The target is the esterase YbfF from Betaproteobacteria.

Target sequence: MSFESLAVQRWALPNGIELHGVRAGNGVPLIFIHGAMGDWRSWEAQWSAFTAHFDCISYSRRFSFPNQNHQPSPHHSALDEAQDLVHLLNLLNIDKAILVGSSYGGFTALALAVQAPQRIQALVAVEPPMMKYAYFTPEGRDIADAFRTGTIEPANAAFREGDDVLAAQIMTGGINGATSAVASGAAMEKRLQNLQAMKMIALSSDEFPLIPPEQLAALPMPVLLMSGLNTQPVHKAIFDNVVVAMPNAKAVRVAGAGHGVSREQAAFFNTTVLAFLAESSTL

Starting minibinder sequence: DIILFPEKEEKSVGVAAQDNDSKTAISIAVQPDDDGKNITVNVMMTDGDDEEVQELAEELKEEVKGMTLDEVEKFLKKFAIEKIKAS

The two are predicted to dock like this:
Amino acid sequence: MSFESLAVQRWALPNGIELHGVRAGNGVPLIFIHGAMGDWRSWEAQWSAFTAHFDCISYSRRFSFPNQNHQPSPHHSALDEAQDLVHLLNLLNIDKAILVGSSYGGFTALALAVQAPQRIQALVAVEPPMMKYAYFTPEGRDIADAFRTGTIEPANAAFREGDDVLAAQIMTGGINGATSAVASGAAMEKRLQNLQAMKMIALSSDEFPLIPPEQLAALPMPVLLMSGLNTQPVHKAIFDNVVVAMPNAKAVRVAGAGHGVSREQAAFFNTTVLAFLAESSTL
Amino acid sequence: DIILFPEKEEKSVGVAAQDNDSKTAISIAVQPDDDGKNITVNVMMTDGDDEEVQELAEELKEEVKGMTLDEVEKFLKKFAIEKIKAS
């Protein structure tokens, strides 16, 4: 059965949020968490490899396609996404799960790990945008400030002027690189479907709240951190400081990949995560 | 026991091997670029330091030159098993 043919399920959470996603496979529950600009479909390259070993769920975050959540959220962040995920785990009667998060989904995974570590068997995070971590070094501060003025502020201005498509183009180009700014065909259709999600992060009063380094250092579960060698400077600056804060985490840097490691080097991502999870299952 | 995790994509091949007894693992993937001039090799080892991983990746680039993806997959399966047994 193809990934796009899977029956999309709808989950009504007690906080009034409805989430959509797909579920397949057997064994330990494994939850895929997509980044700022995607949805449950972002994990197509992972699905068959992981459903062969795990009970996999790929869900769309609160404001991502195809969810229809319209609640005002002027302070929306990964902390709210983490609470939605706790509600989802409870609804599905999942006591512990493996979390595999990319970008903002990785930030969501780390936020949940700090809030409810007993719910996580193992955690994989790809370039989580812990933006405040860039500011821990002078070089990172300069890089983060350049990203703020060159990407964040122009994208926010475009959103405030109602040009959501331009805003998304600026945001995507800054996050993934200039060649990613322009989209067409199916990629453009998916971007248009996720403008609300991008806007809710971009215009949040604190989209990147600080998770204190000492709380990351204290996490008890196995953690794998992954970054692309060709990623944008801001992601590298953040990642370097996150790795310093998590000396017990395994850190892997991937040649031939930028920000989207799981898509850009899918074969290595899949084998590495599977190996990490197989080794860690006895913890 | 040694468990294999083979992965084949349109333009890349990966293999991981995990030894349940020693709790060690290796993950390797090979991706030639579109014109075949460059080969990307990535390696992860549970007990390997960065230098050892980098040296192995460069060695594998030379070993797989000229191979088809099917040949690379067969090579990596054998290599990963032998490497993890030797650790």

Every structure and outcome here was computed, so the statements about binding are predictions with no measured affinity behind them.

We began with A29K. Ala29, on the binder's third strand, rested against Ala267 and Phe268 in a target helix. Taken alone, the A29K mutant was predicted to bind far less tightly than its parent, the starting design. It could not be placed on the target with confidence. Probably a long, charged lysine had no room where a methyl group had met a nonpolar surface, and we kept the alanine.

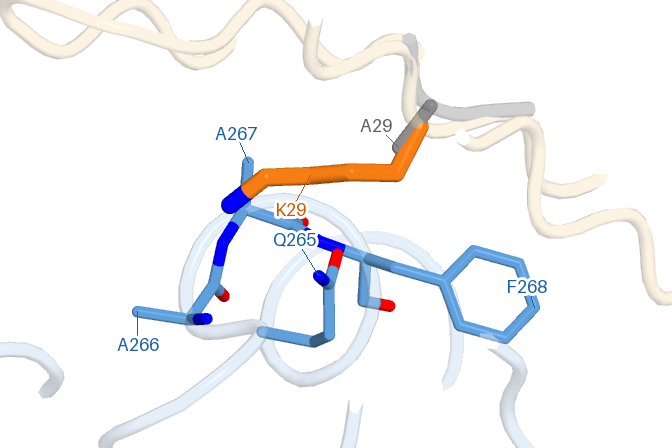
A29K laid onto the parent's pose near target Ala267 and Phe268, with the old side chain gray, the new one orange and target residues blue. Throughout, dashed lines are the polar contacts of just the one model drawn; only those that persist from model to model count as bonds in the text.

The next mutant combined E7I and S27K. Glu7, on the binder's first strand, had hydrogen-bonded to target Asn270 and leaned on Ala267 and Thr271, while Ser27, on the third, had hydrogen-bonded to Thr271 and Thr272. The predicted binding verdict on the pair: much worse. No reliable complex emerged, and the parent stayed. Isoleucine cannot make the side-chain bond to Asn270, and lysine may have been too long to fit against the threonines, so either could have been responsible.

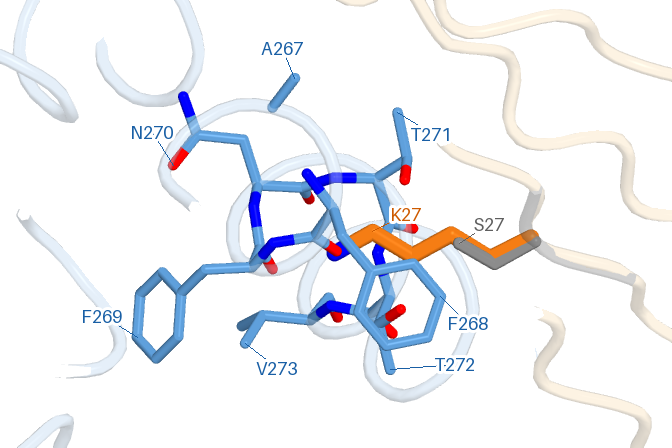
S27K laid onto the parent's pose, beside target Thr271 and Thr272.

Then came F5Y with N42D. The binder's Phe5, on the first strand, lay against target His53, Leu274 and Ala278. Its Asn42, on the fourth, touched Val254, Ala255 and Phe268 and hydrogen-bonded to the Ala255 backbone. The takeaway here was that predicted binding deteriorated sharply. The model found no convincing placement, and both mutations were dropped. Tyrosine may have pushed a hydroxyl into a largely greasy patch, or aspartate may have buried a charge while giving up the amide's ability to donate a hydrogen bond.

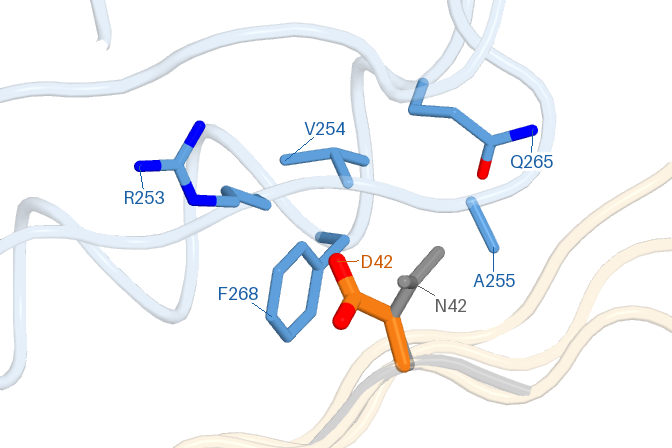
N42D superimposed on the parent's pose, near target Val254, Ala255 and Phe268.

V15E changed a valine on the binder's second strand that only grazed target Thr271. The verdict on V15E was greatly reduced predicted binding, with no trustworthy pose, so valine stayed. Such a faint contact hardly explained the result. Side chains alternate sides along a strand, and since neighboring Ala16 faced the target, position 15 probably pointed into the binder's core, where a charge could upset the fold.

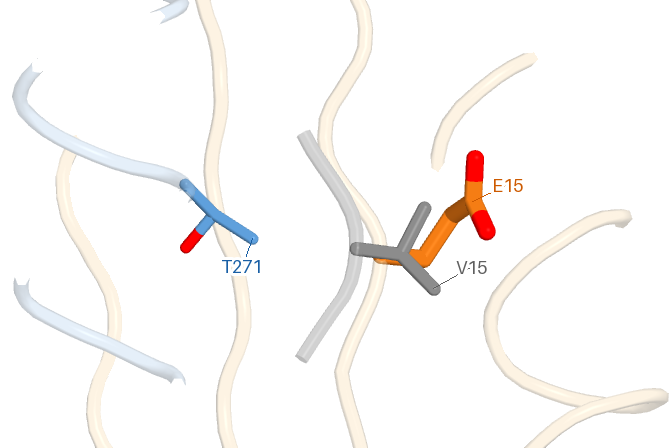
V15E laid onto the parent's pose, with target Thr271.

V43E made the same substitution on the binder's fourth strand, where Val43 just brushed target Phe268. On its own, this mutant was expected to bind much more weakly than the parent. It too lacked a dependable pose and was set aside. With both its neighbors facing the target, Val43 likely pointed inward, again suggesting a cost to the fold.

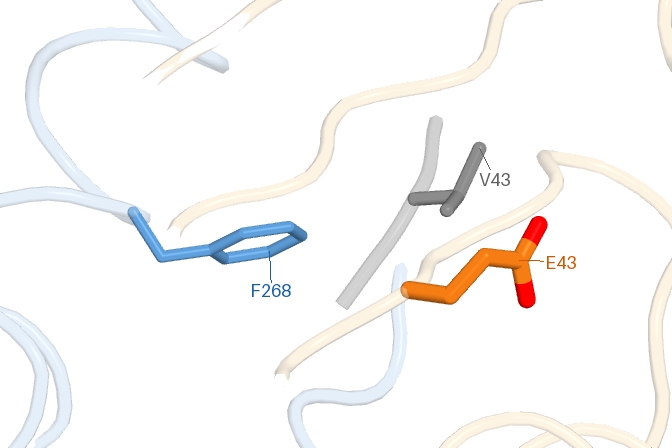
V43E in the binder, with target Phe268.

Next, V15A was paired with M44F. Val15 had only its glancing contact with Thr271, whereas Met44, on the binder's fourth strand, sat against target Lys250, Phe268 and Thr272. The computed binding verdict: steady. Ala15 still skimmed Thr271, and Phe44 kept methionine's partners and added Val252, but the backbone hydrogen bond from binder Met45 to Lys250 disappeared. Gain and loss may have canceled, and the parent stayed. Alanine's acceptance at 15 suggested that glutamate's charge or length had been the earlier problem.

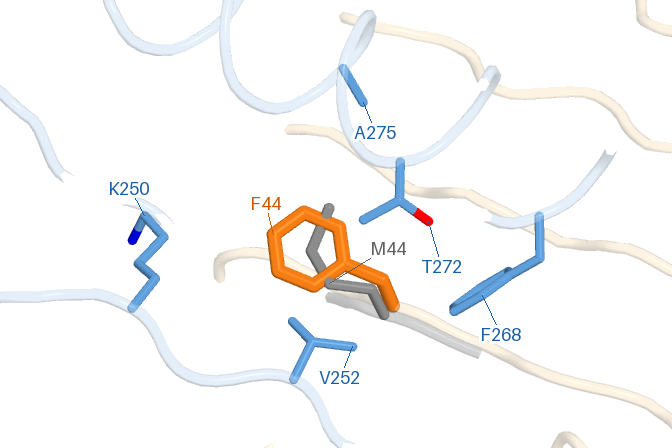
M44F among target Lys250, Val252, Phe268 and Thr272.

A25I altered an alanine on the binder's third strand that scarcely reached target Ala275. The takeaway for A25I was that predicted binding improved. Ile25 settled against both Ala275 and Glu279, and new hydrogen bonds appeared from binder Gln31 to the Glu264 backbone and from binder Thr46 to Glu279. The larger, branched side chain probably filled a gap over the target helix, and it also suits a strand. This mutant became the parent.

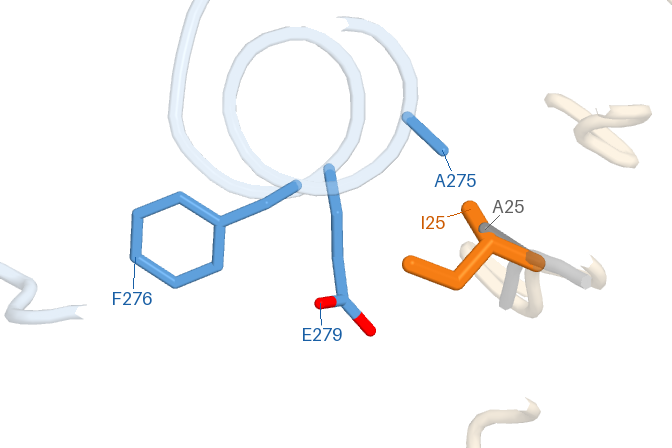
A25I beside target Ala275, Phe276 and Glu279.

On that background came E7D and K23R. The binder's Glu7 was hydrogen-bonded to target Asn270 and touched Thr271, while Lys23, on the third strand, made only passing contact with Glu279. The verdict on this pair was improved binding in the prediction. Asp7 held on to Asn270 but let go of Thr271, and Arg23 hydrogen-bonded to Ser281 and the Glu279 backbone, although Thr46 lost its bond to Glu279. A shorter side chain at 7 may have cost less to hold still, and arginine offers more hydrogen-bond donors, but the credit could not be divided. Both mutations were carried forward.

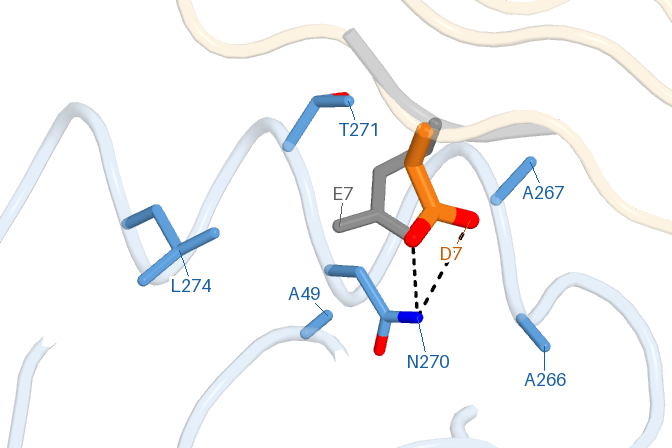
E7D near target Ala267, Asn270 and Thr271.

D7S and R23K revisited those binder positions, where Asp7 was bonded to target Asn270 and Arg23 to Glu279 and Ser281. This mutant was predicted to bind about as tightly as the parent, which we kept. Ser7 preserved the bond to Asn270, Lys23 fell back to grazing Glu279, and binder Phe5 lost touch with Ala275. Arginine's bonds therefore looked dispensable, hinting that a short polar residue at 7 might have mattered more.

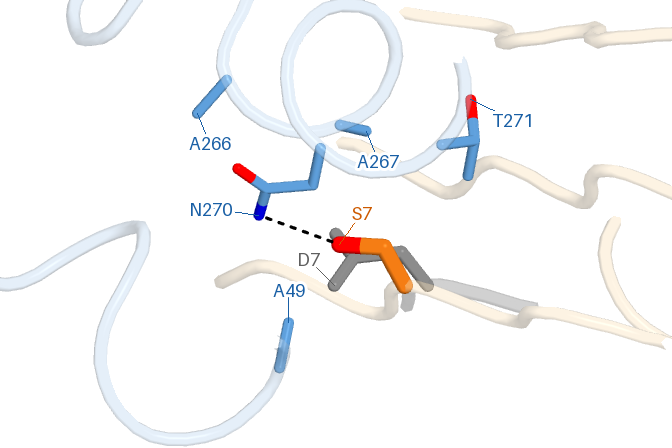
D7S near target Ala267, Asn270 and Thr271.

Q18Y replaced a glutamine on the binder's second strand that lay against target Ala278. The modelled binding verdict for Q18Y: improved. Tyr18 kept that contact and extended to Glu279. A broad, rigid ring plausibly covered this stretch of helix better than a flexible amide had. The mutant took over as parent.

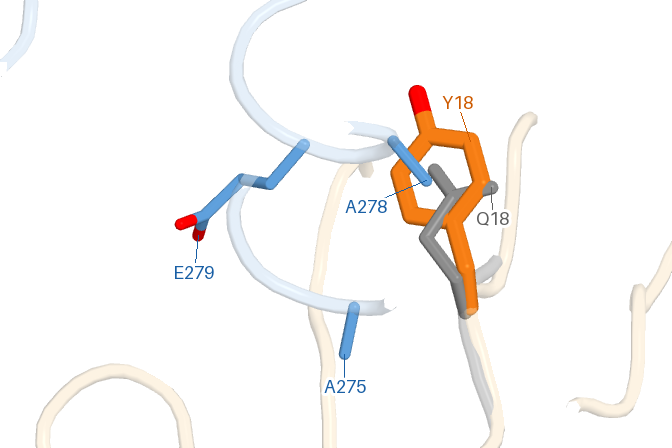
Q18Y beside target Ala275, Ala278 and Glu279.

G14A and S27P followed. Gly14, on the binder's second strand, lightly touched target Ala267 and Thr271, and Ser27 had its hydrogen bonds to Thr271 and Thr272. The takeaway was that predicted binding fell steeply. Ala14 now pressed on Ala267 and Thr271, and Pro27 on Phe268 and Thr272, without serine's bonds. Elsewhere, binder Asp7 reached Ala267 and Met44 traded Phe268 for Val252, while Glu9 lost a bond to Asn270 and Ala29 left Ala267. Proline may have distorted the strand, or the added methyl at 14 may have wedged the sheet away from the helix. Neither was kept.

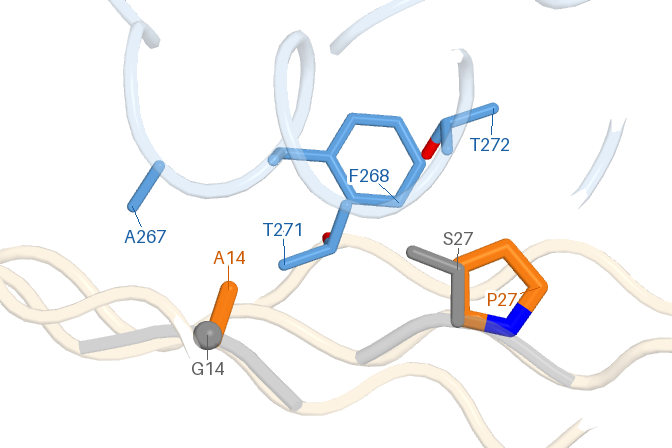
S27P and G14A, with target Ala267, Phe268, Thr271 and Thr272.

Another mutant joined R23E to Q31S, at opposite ends of the binder's third strand. Arg23 had been bonded to target Glu279 and Ser281, while Gln31 bonded to the Glu264 backbone and rested on Gln265. The verdict was essentially unchanged predicted binding, so the parent remained. Glu23 hardly met Glu279, Ser31 found a hydrogen bond to Gln265, and binder Glu9 lost its bond to Asn270. That even a charge reversal passed suggested that these edge positions were exposed to water and forgiving.

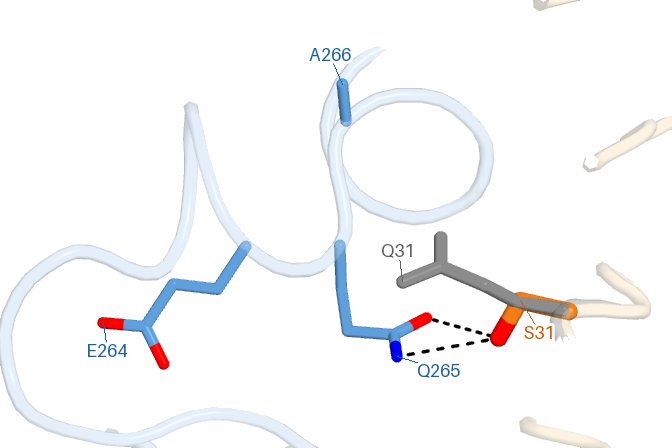
Q31S near target Glu264, Gln265 and Ala266.

S27A and A29G trimmed the middle of that binder strand, where Ser27 bonded to target Thr271 and Thr272 and Ala29 lay on Ala267 and Phe268. Together, they were expected to leave binding about as tight as in the parent, and we did not adopt them. Ala27 touched Thr272 without hydrogen bonds, Gly29 only skimmed Phe268, and binder Met44 lost contact with Thr272. Set beside the lysine and proline mutants, this suggested that staying small and preserving the strand counted for more than serine's bonds.

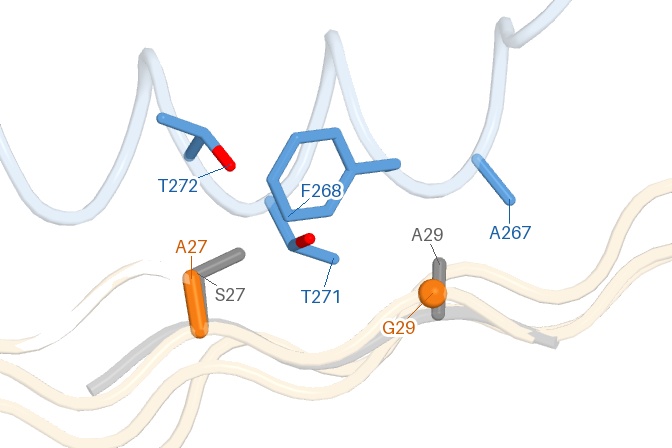
S27A and A29G facing target Ala267, Phe268, Thr271 and Thr272.

V43I returned to the binder valine that brushed target Phe268. The predicted binding verdict for V43I: steady. Ile43 made the same faint contact, and binder Phe5 slipped off Ala275. Tolerating isoleucine but not glutamate fitted the idea of an inward-facing hydrophobic position. Valine stayed.

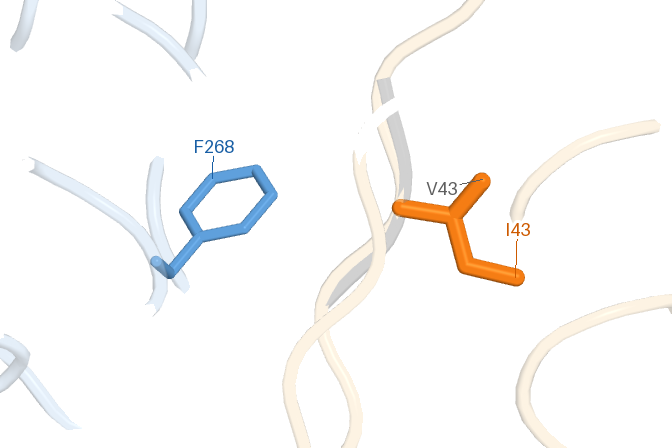
V43I in the binder, with target Phe268.

E9K was combined with N42H. Glu9, in a binder loop, touched target Ala267 and hydrogen-bonded to Asn270, while Asn42 sat against Val254, Ala255 and Phe268, bonded to the Ala255 backbone. The takeaway for this pair was that computed binding deteriorated. Lys9 gave up Asn270 for the backbone of Ala45. His42 kept the Ala255 bond but exchanged Val254 for Gln265, and binder Gln31 and Thr40 lost their holds on Glu264, Gln265 and Ala255. The ring may have crowded its neighbors, though the charge reversal at 9 could also have contributed. The parent was retained.

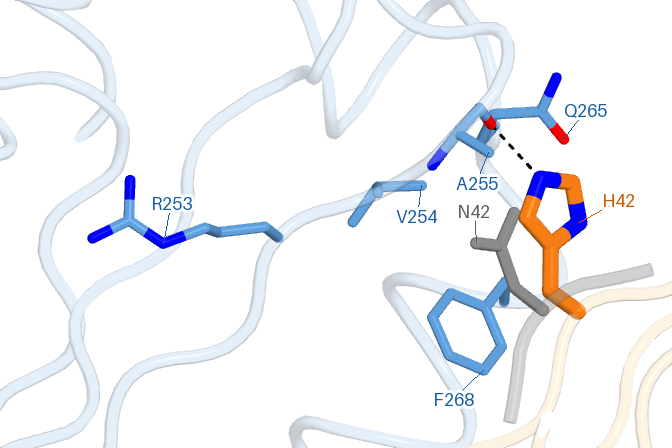
N42H among target Val254, Ala255, Gln265 and Phe268.

The best design overall was therefore the Q18Y mutant, which also carried A25I, E7D and K23R. It had a confidently modelled interface and was predicted to bind far better than the starting design.

Final sequence: DIILFPDKEEKSVGVAAYDNDSRTIISIAVQPDDDGKNITVNVMMTDGDDEEVQELAEELKEEVKGMTLDEVEKFLKKFAIEKIKAS

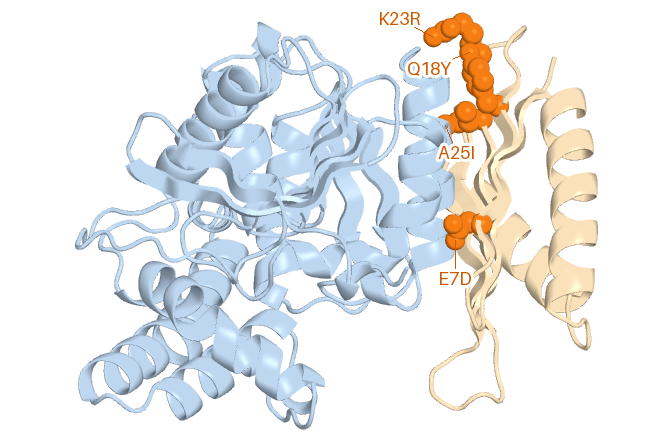
The final complex, with the target pale blue, the binder pale orange and side chains that differ from the start as orange spheres.

What the predictions favored was a binder sheet lying across the target helix from Glu264 to Glu279. Over the middle, around Ala267, Phe268, Thr271 and Thr272, they favored small residues: Gly14 and Ala16, serine or alanine at 27, and alanine or glycine at 29. Toward Ala275, Ala278 and Glu279 there was room for larger hydrophobic or aromatic side chains, with Ile25 and Tyr18 each improving predicted binding beside the existing Phe5. Methionine or phenylalanine at 44 covered Phe268, a short polar residue at 7 met Asn270, and Asn42 was best left against the Ala255 backbone. Positions 23 and 31 appeared permissive.

The clearest things to avoid were lysine at 29 and glutamate at 15 or 43, where nonpolar residues were preferred. Lysine or proline at 27, and aspartate or histidine at 42, also looked risky, though each was tested only alongside another mutation.